Q: One helix of this target carries an aspartate just a turn away from an arginine, opposite charges side by side. What is the protein, and what is the binder?

A: The target is the plasmid maintenance system killer from Rhodospirillales, and the binder is a nanobody, numbered sequentially along its chain. Structures and outcomes alike are computed rather than measured, with each effect resting on a prediction of the interface.

Q: These are the starting sequences.

Target: MINTYKNAKTRKVHETGEPKGSKGLDGERAARVLDILDAADGLNALPVLASYRVHKLKGDRDGQWSITVNLPWTVCFMPTDQGWDDVEITDYHKG

Nanobody: DVQLQASGGGSVQAGGSLRLSCVASQNISNFIVMGWYRQVPGSQRERVALIGKKKTVYAGSVEGRFTISRDNAKNSIYLQMNNLKPEDSAVYYCRATDSKLYWGQGTQVTVSS

Here is the predicted structure of the unmutated complex.
């Protein structure tokens, strides 16, 4: 389950399906990805479909994982023993 | 086209109980997540309870008072709401997720002190 959101915008997109100012974000798809993440019981329960591109991040976001919403938008999160921390919708590839 | 029909709302006094039902037009075992959201006029919808394949999730404000459940044979989920408080007054919406996102129409819950 999601323990914390990185920001209020991510939480509001999850609740409403509206992009909340993130240009080009598919807000309804983001809300679906966040539902999947919130109900998942560990990393093994996450979808393995190629379009989700679930993978561990490196560099500045080492320890985080990513699920694709619609390029360039992703959901990043930190796995913990108690669920998912710092859940964030972001375009992290822009830097 | 998936239809979600929510029902069971009504008026109760504080401390009372209600049970909400949401019936889907298709086999709910195909959904990854189902759940309940609520909305007070002028606010955004907020998560109340979710039910996935193995796990349930509750908003902190309802934990211990509300219970979500699923009956696959009846294509339904339920929300048992106990020890209701005035701040639980809202329109409650059923939501389901597979490759698409589905919302039901709301059912009004009103808790008077």
């Amino acid at each position: 389950m999601i323990n914390t959101y990185k920001n209020a915008k991510t939480r509001k997109v999850h609740e409403t399906g509206e992009p909340k100012g993130s240009k080009g974000l598919d807000g309804e798809r983001a809300a679906r990805v966040l539902d999947i993440l919130d109900a998942a019981d560990g990393l093994n329960a996450l979808p393995v479909l190629a379009s989700y591109r679930v993978h561990k991040l490196k560099g500045d976001r080492d320890g985080q994982w990513s699920i694709t919403v619609n390029l360039p938008w992703t959901v990043c999160f930190m796995p913990t023993d108690q669920g998912w921390d710092d859940v964030e919708i972001t375009d992290y590839h822009k830097g | 086209d998936v239809q979600l029909q929510a029902s069971g709302g009504g008026s109760v006094q504080a401390g009372g109980s209600l049970r909400l039902s949401c019936v889907a037009s298709q086999n709910i075992s195909n959904f990854i997540v189902m759940g309940w959201y609520r909305q007070v006029p002028g606010s955004q919808r907020e998560r109340v309870a979710l039910i996935g394949k193995k796990k349930t999730v509750y908003a902190g404000s309802v934990e211990g008072r509300f219970t979500i459940s699923r009956d696959n044979a009846k294509n339904s989920i339920y929300l048992q709401m106990n020890n209701l408080k005035p701040e639980d007054s809202a329109v409650y919406y059923c939501r389901a997720t597979d490759s698409k996102l589905y919302w039901g129409q709301g059912t009004q819950v009103t808790v008077s002190s």

Each candidate is compared with the reference, the best design so far. Hypothetically, would V57I in CDR2, with T97V and L101K in CDR3, make binding worse or better?

A: Worse, by prediction. Neither the starting nanobody nor this candidate settles into a reliable pose, so contacts cannot explain the difference. The start remains the reference.

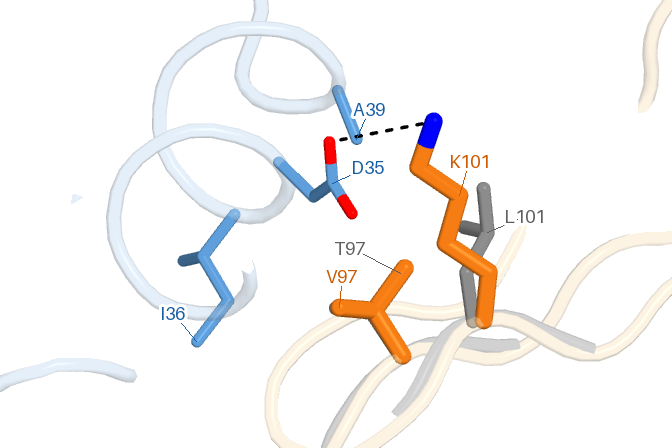
L101K and T97V near target Asp35, Ile36 and Ala39, old binder overlaid on the new pose, with old side chains gray, new ones orange and target residues blue. The close-ups each come from a single predicted structure, whose polar contacts are dashed; the discussion ignores those that don't recur across predictions.

Q: Is predicted binding gained or reduced with K55Q and V57K, both in CDR2?

A: Gained, by a wide margin, and this becomes the reference. A credible pose appears: Lys57 lies against the target's Met1 and Ala39 and forms a salt bridge with its Asp41, while Gln55 grazes Ala39. Lysine's long stem and charged tip plausibly suit this partly greasy, partly acidic patch, though the swaps share the credit.

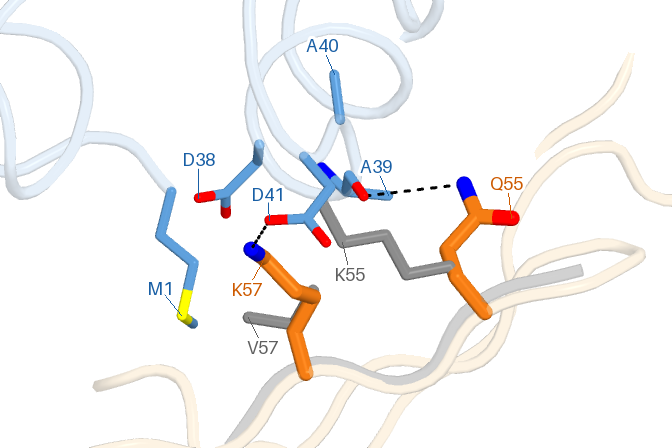
V57K and K55Q near target Met1, Ala39 and Asp41, old binder overlaid on the new pose.

Q: True or false: L50F in CDR2, with T97V, would outperform the reference in predicted binding.

A: False, it would fall far short. The reference's Leu50 rests against target Asp38 and Ala39, and its Thr97 touches Arg32 and hydrogen-bonds to Asp35. The candidate has no dependable pose. Phenylalanine may be too bulky, and valine lacks threonine's hydroxyl.

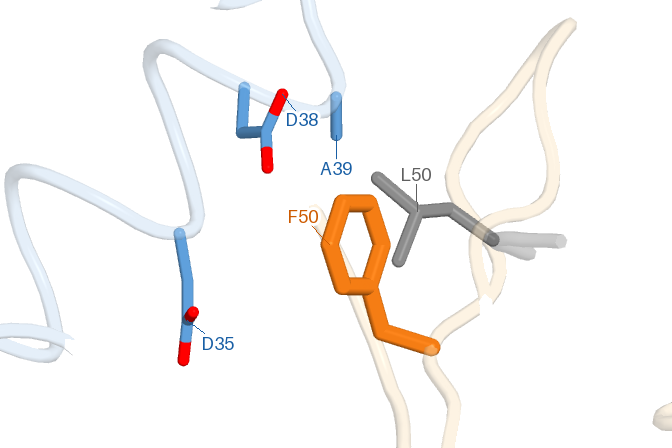
L50F beside target Asp35, Asp38 and Ala39.

Q: Would K57V with T97V be expected to worsen binding or improve it?

A: Worsen it greatly. Val57 still meets the target's Met1 and Ala39, and Val97 lies against its Arg32 and Asp35, but the salt bridge to Asp41 and the hydrogen bond to Asp35 are gone. Other contacts come and go. The likely lesson is that filling the space cannot replace polar partners for these aspartates.

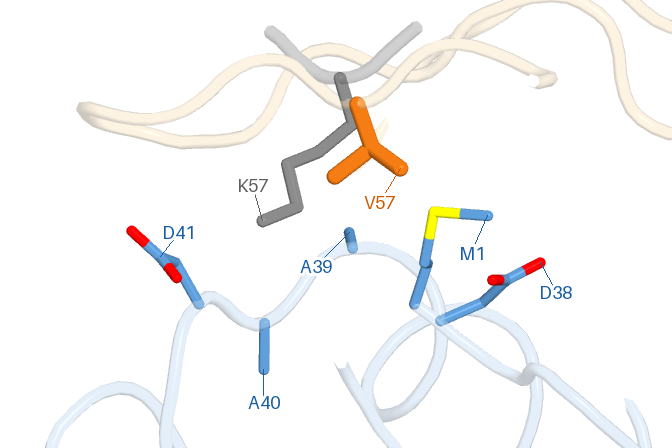
K57V beside target Met1, Ala39 and Asp41.

Q: Do L50R and Y58E in CDR2, with R95G in CDR3, gain or reduce modelled binding?

A: They reduce it sharply. In a different pose, Arg50 pairs with target Asp38, while Glu58 loses tyrosine's faint touch on Met1. The reference's Arg95 hydrogen-bonds to the target backbone at His14 and Glu15 and forms a salt bridge with Asp35. Gly95 only brushes Arg32, so a link between two helices is lost, probably at considerable cost.

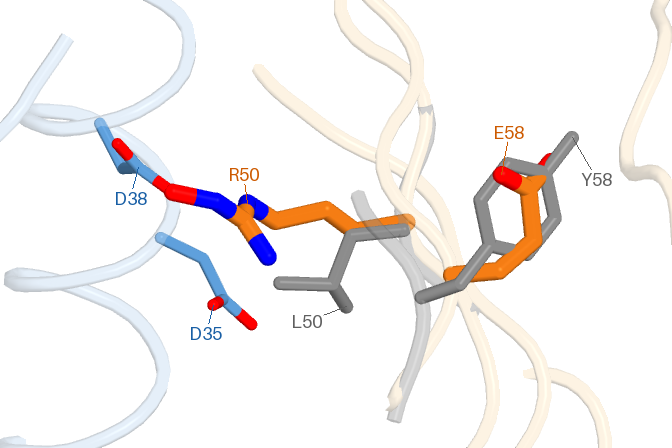
L50R and Y58E near target Asp35 and Asp38, old binder overlaid on the new pose.

Q: True or false: K57Y, with D98E and S99R in CDR3, is predicted to beat the reference.

A: False, it trails badly. The pose shifts, and Tyr57 holds none of lysine's contacts. Glu98, like the aspartate before it, only skims target Arg32. Arg99 gains a backbone hydrogen bond to Arg32, which apparently cannot offset losing the Asp41 salt bridge and the contacts of binder Ile32 and Gln44.

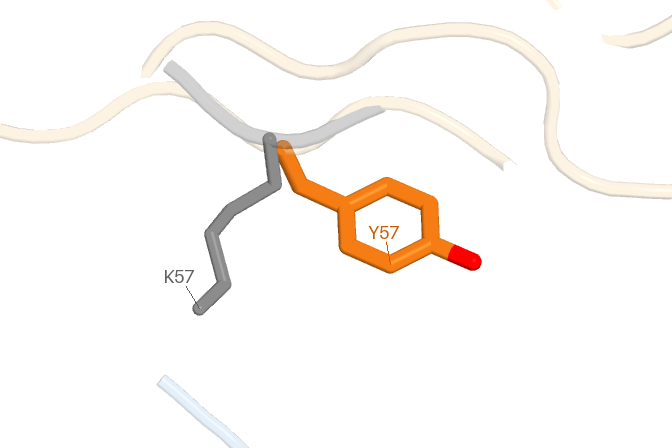
K57Y, old binder overlaid on the new pose, with no target residue close enough to draw.

Q: Hypothetically, would L50Y with D98I make binding worse or better?

A: Much worse, in the prediction. Tyr50 hydrogen-bonds to target Asp38, and Ile98 stays at the fringe of Arg32. As the pose shifts, binder Gln55 and Lys57 also engage Asp38, while Ile32 and Gln44 lose their hold on the target's Arg32 and Arg11. That trade does not clearly explain so large a drop.

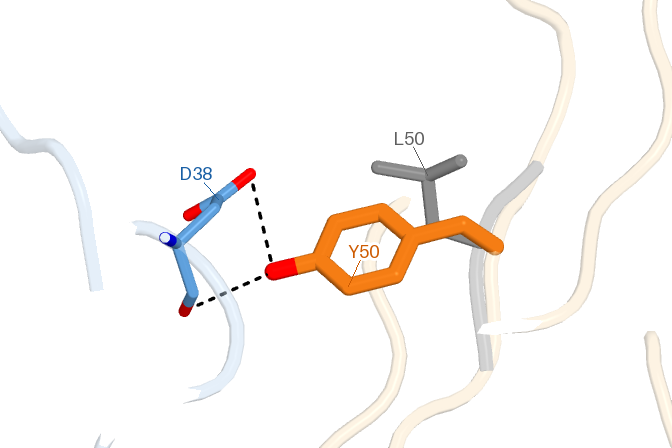
L50Y beside target Asp38, old binder overlaid on the new pose.

Q: Is computed binding gained or reduced with Y58K and A59Y in CDR2, plus R95Q?

A: Heavily reduced. The nanobody sits differently, with Tyr59 hydrogen-bonding to target Asp38 in place of alanine's light touch on Met1. Neither Lys58 nor Gln95 keeps a consistent contact. Glutamine is shorter than arginine and neutral, so it presumably cannot connect Asp35 with the His14 and Glu15 backbone.

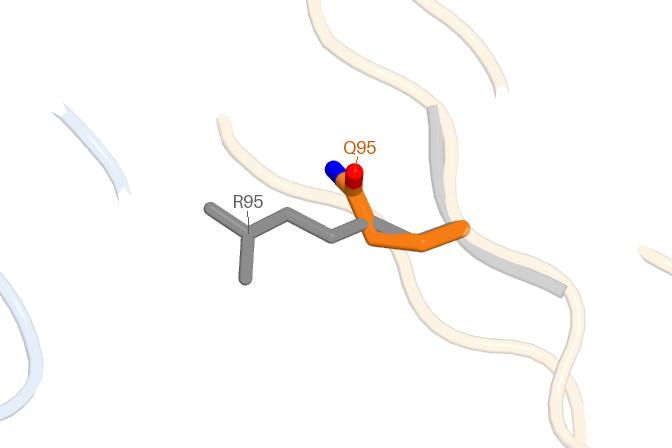
R95Q, old binder overlaid on the new pose, with no target residue close enough to draw.

Q: True or false: L50A with Q55N would outdo the reference in predicted binding.

A: False, the two roughly tie, and the reference stays. Ala50 gives up leucine's contacts with target Asp38 and Ala39, while Asn55 hydrogen-bonds to the Asp38 backbone. A shift brings framework Tyr37 and Arg47 to target Glu15, and Lys57 to the Ile2 backbone, as other contacts drop away. Leucine's bulk seems dispensable.

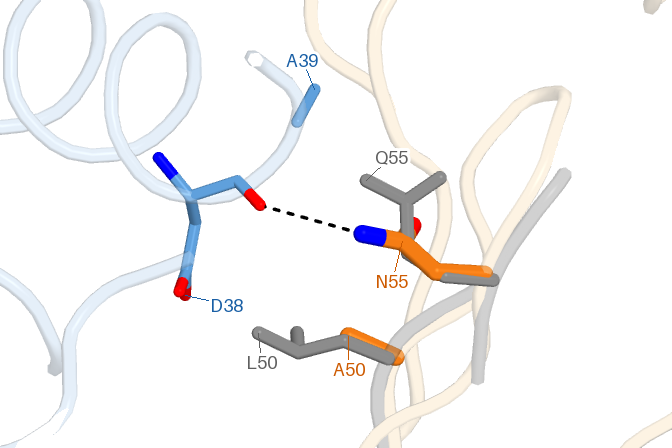
Q55N and L50A near target Asp38 and Ala39, old binder overlaid on the new pose.

Q: Would Q55K with D98G be expected to weaken binding or strengthen it?

A: Weaken it greatly. Lys55 makes a salt bridge with target Asp41, where glutamine only brushed Ala39, and Gly98 remains marginal at Arg32. Binder Ser99 and Leu101 gain contacts, while Ile32 loses one. These changes leave the drop unexplained, and show that an added salt bridge guarantees nothing.

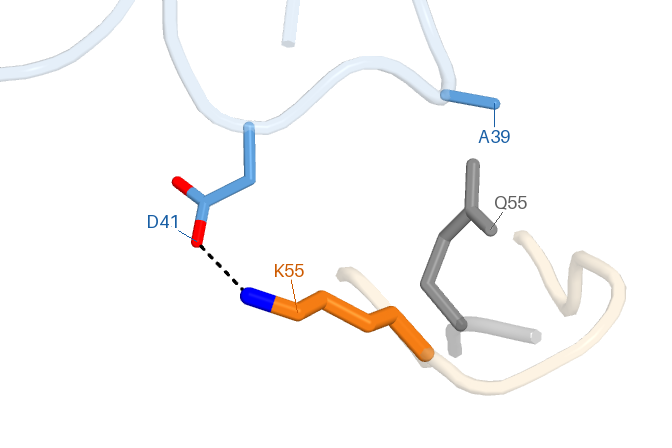
Q55K beside target Ala39 and Asp41.

Q: Do K57F, R95F and T97Y gain or reduce predicted binding?

A: They reduce it severely, and no trustworthy pose remains. Aromatic rings replace the side chains that bonded to the target's Asp41 and Asp35. They bring bulk without positive charge, probably a poor match for this acidic surface.

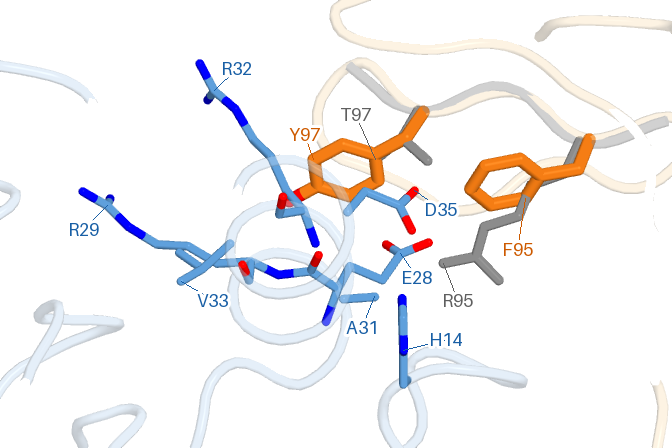
T97Y and R95F near target His14, Arg32 and Asp35, variant overlaid on the earlier pose.

Q: True or false: L50T, D98G and S99A together would outperform the reference in modelled binding.

A: True, and this is the new reference. Thr50 lets go of target Asp38 and Ala39. Gly98 and Ala99 both form backbone hydrogen bonds to Arg32, where aspartate and serine only skimmed Arg32 and Glu28. The pose shifts, bringing framework Tyr37 and Arg47 to target Glu15, and moving Gln44 from Arg11 to Lys12. Smaller side chains may allow a closer fit, though no swap can be credited alone.

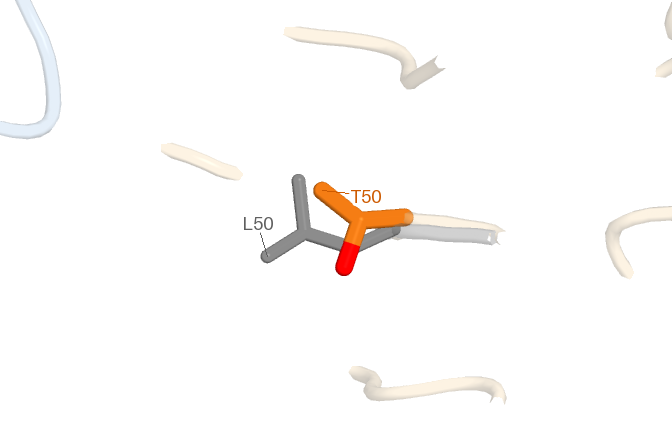
L50T, old binder overlaid on the new pose, with no target residue close enough to draw.

Q: Hypothetically, would K57Q with R95Q make binding worse or better?

A: Far worse, as predicted. The reference's Lys57 now touches target Met1, hydrogen-bonds to the Ile2 backbone and pairs with Asp38, while its Arg95 still links Asp35 to His14 and Glu15. The glutamines make only glancing contacts in a different pose, suggesting that polarity without charge is insufficient.

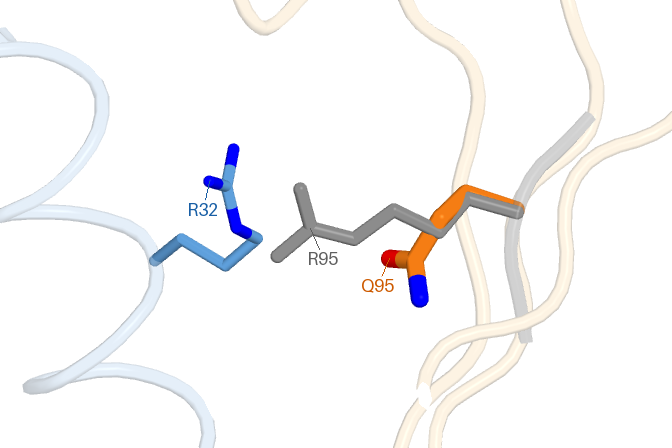
R95Q near target Arg32, old binder overlaid on the new pose.

Q: Is predicted binding gained or reduced with K57A, R95K and T97P?

A: Greatly reduced, with no convincing pose. Ala57 is too short to reach target Asp38, and Pro97 has no hydroxyl for Asp35. Lys95 keeps the charge but lacks arginine's broad hydrogen-bonding head. Whether lysine alone would be tolerated remains open.

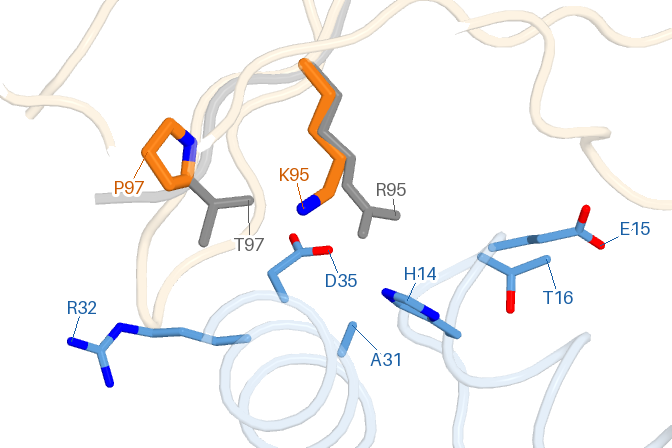
R95K and T97P near target His14, Glu15, Arg32 and Asp35, variant overlaid on the earlier pose.

Q: True or false: T97D, G98Y and A99M, all in CDR3, are predicted to beat the reference.

A: False, they fall well below it, and the pose becomes uncertain. Asp97 would put a negative charge where threonine bonded to target Asp35. Tyrosine and methionine may also crowd the turn whose backbone held Arg32.

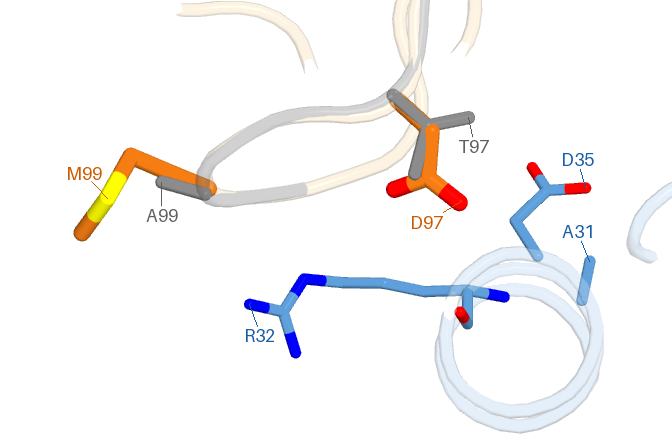
T97D and A99M near target Ala31, Arg32 and Asp35, variant overlaid on the earlier pose.

Q: Would Q55M, with R95D and K100W in CDR3, be expected to worsen binding or improve it?

A: Worsen it substantially, leaving no reliable pose. Met55 cannot repeat glutamine's hydrogen bond to the target's Asp38 backbone, and Trp100 adds bulk where lysine only brushed Arg32. Asp95 reverses the charge facing Asp35, which probably turns attraction into repulsion.

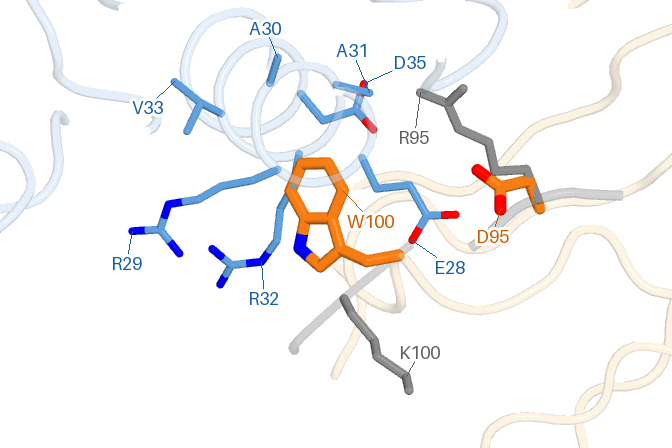
R95D and K100W near target Glu28, Arg32 and Asp35, variant overlaid on the earlier pose.

Q: Does I32L in CDR1, with K57H, gain or reduce computed binding?

A: It reduces it. Leu32 extends isoleucine's contact with target Ile36 to Asp35 and Ala39, but His57, shorter than lysine and mostly neutral, loses hold of Met1, Ile2 and Asp38. Binder Gln55 also leaves Met1. Framework Arg47 takes up a salt bridge with Asp38, apparently without making up the loss.

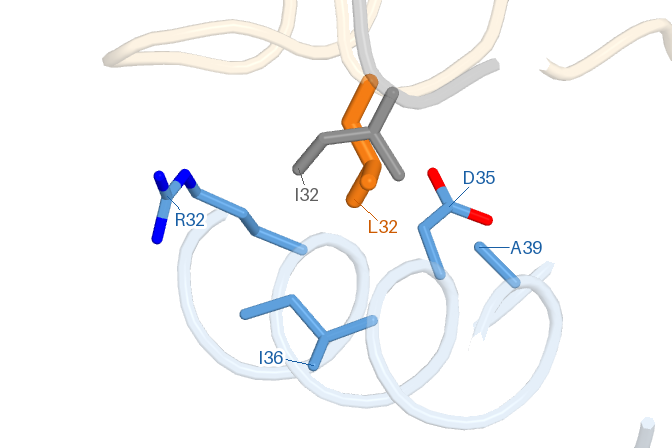
I32L beside target Arg32, Asp35, Ile36 and Ala39.

Q: True or false: Q55K, K57V and G98D would outperform the reference in predicted binding.

A: False, they would underperform by far. All three restore starting residues. Lys55 only grazes target Met1, Val57 makes no lasting contact, and Asp98 loses glycine's backbone bond to Arg32. Binder Arg47 again pairs with Asp38, and Leu101 leaves Glu28. Weakening both loops at once probably explains the fall.

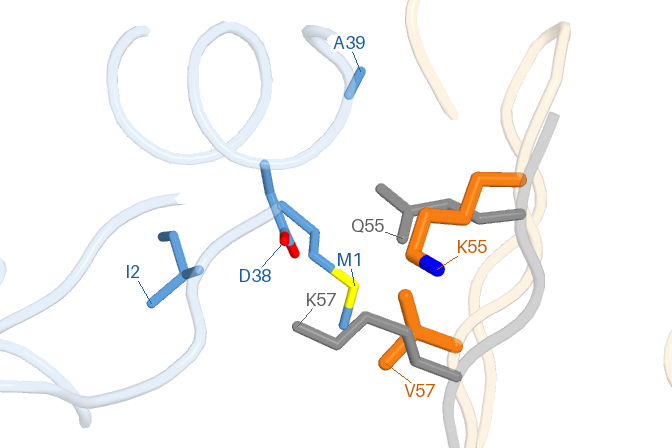
Q55K and K57V beside target Met1, Ile2, Asp38 and Ala39.

Q: Hypothetically, would R95L, G98A and L101V make binding worse or better?

A: Much worse, by prediction, and without a dependable pose. Leu95 offers neither charge nor side-chain hydrogen bonds to the target's Asp35, His14 and Glu15. Ala98 may restrict the turn at Arg32, and Val101 is shorter than the leucine that rested on Glu28 and Ala31.

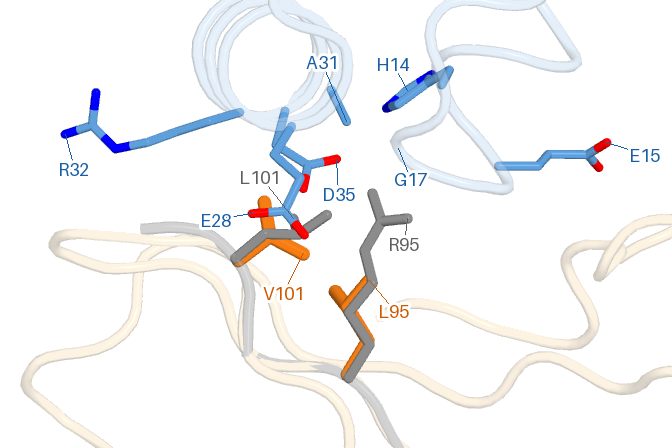
R95L and L101V near target His14, Glu15, Glu28, Ala31 and Asp35, variant overlaid on the earlier pose.

Q: Which design is best overall?

A: The one carrying K55Q and V57K together with L50T, D98G and S99A. It is predicted to bind far better than the start, with a confidently modelled interface.

Its sequence: DVQLQASGGGSVQAGGSLRLSCVASQNISNFIVMGWYRQVPGSQRERVATIGKKQTKYAGSVEGRFTISRDNAKNSIYLQMNNLKPEDSAVYYCRATGAKLYWGQGTQVTVSS

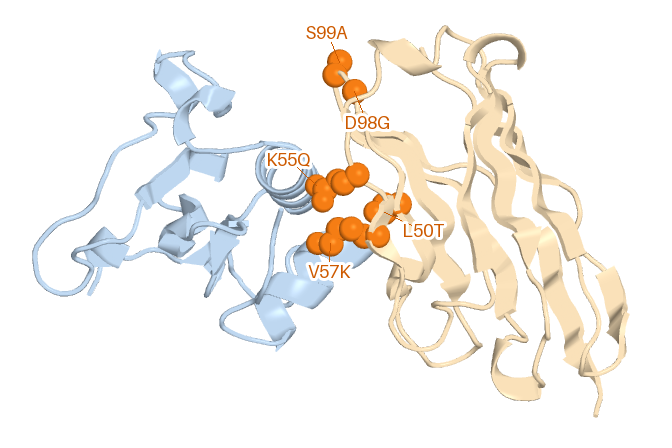
The whole final complex, target pale blue and binder pale orange, with side chains that differ from the start as orange spheres.

Q: What does this target want from a binder?

A: The predictions favor well-placed partners for its aspartates. In CDR3, Arg95 pairs with target Asp35 and reaches the His14 and Glu15 backbone, while Thr97 gives Asp35 a hydroxyl. In CDR2, Lys57 pairs with target Asp38 and meets Met1 and Ile2, neutral Gln55 bonds to the Asp38 backbone, and Lys54 pairs with Asp41. Every candidate that gives up Arg95, Thr97 or Lys57 does worse, although no swap appears alone.

Around that core, the predictions favor modest size: threonine at binder position 50, and glycine and alanine at 98 and 99, whose backbone holds target Arg32. Binder Ile32, Val33 and Leu101 supply hydrophobic contact along the same helix, and framework Tyr37, Gln44, Arg47 and Trp103 cover the target's Lys12, Glu15 and Thr16.

They argue against aromatics or arginine at binder position 50, lysine at 55, acidic residues facing Asp35, and trading the polar side chains at 57, 95 and 97 for hydrophobic ones.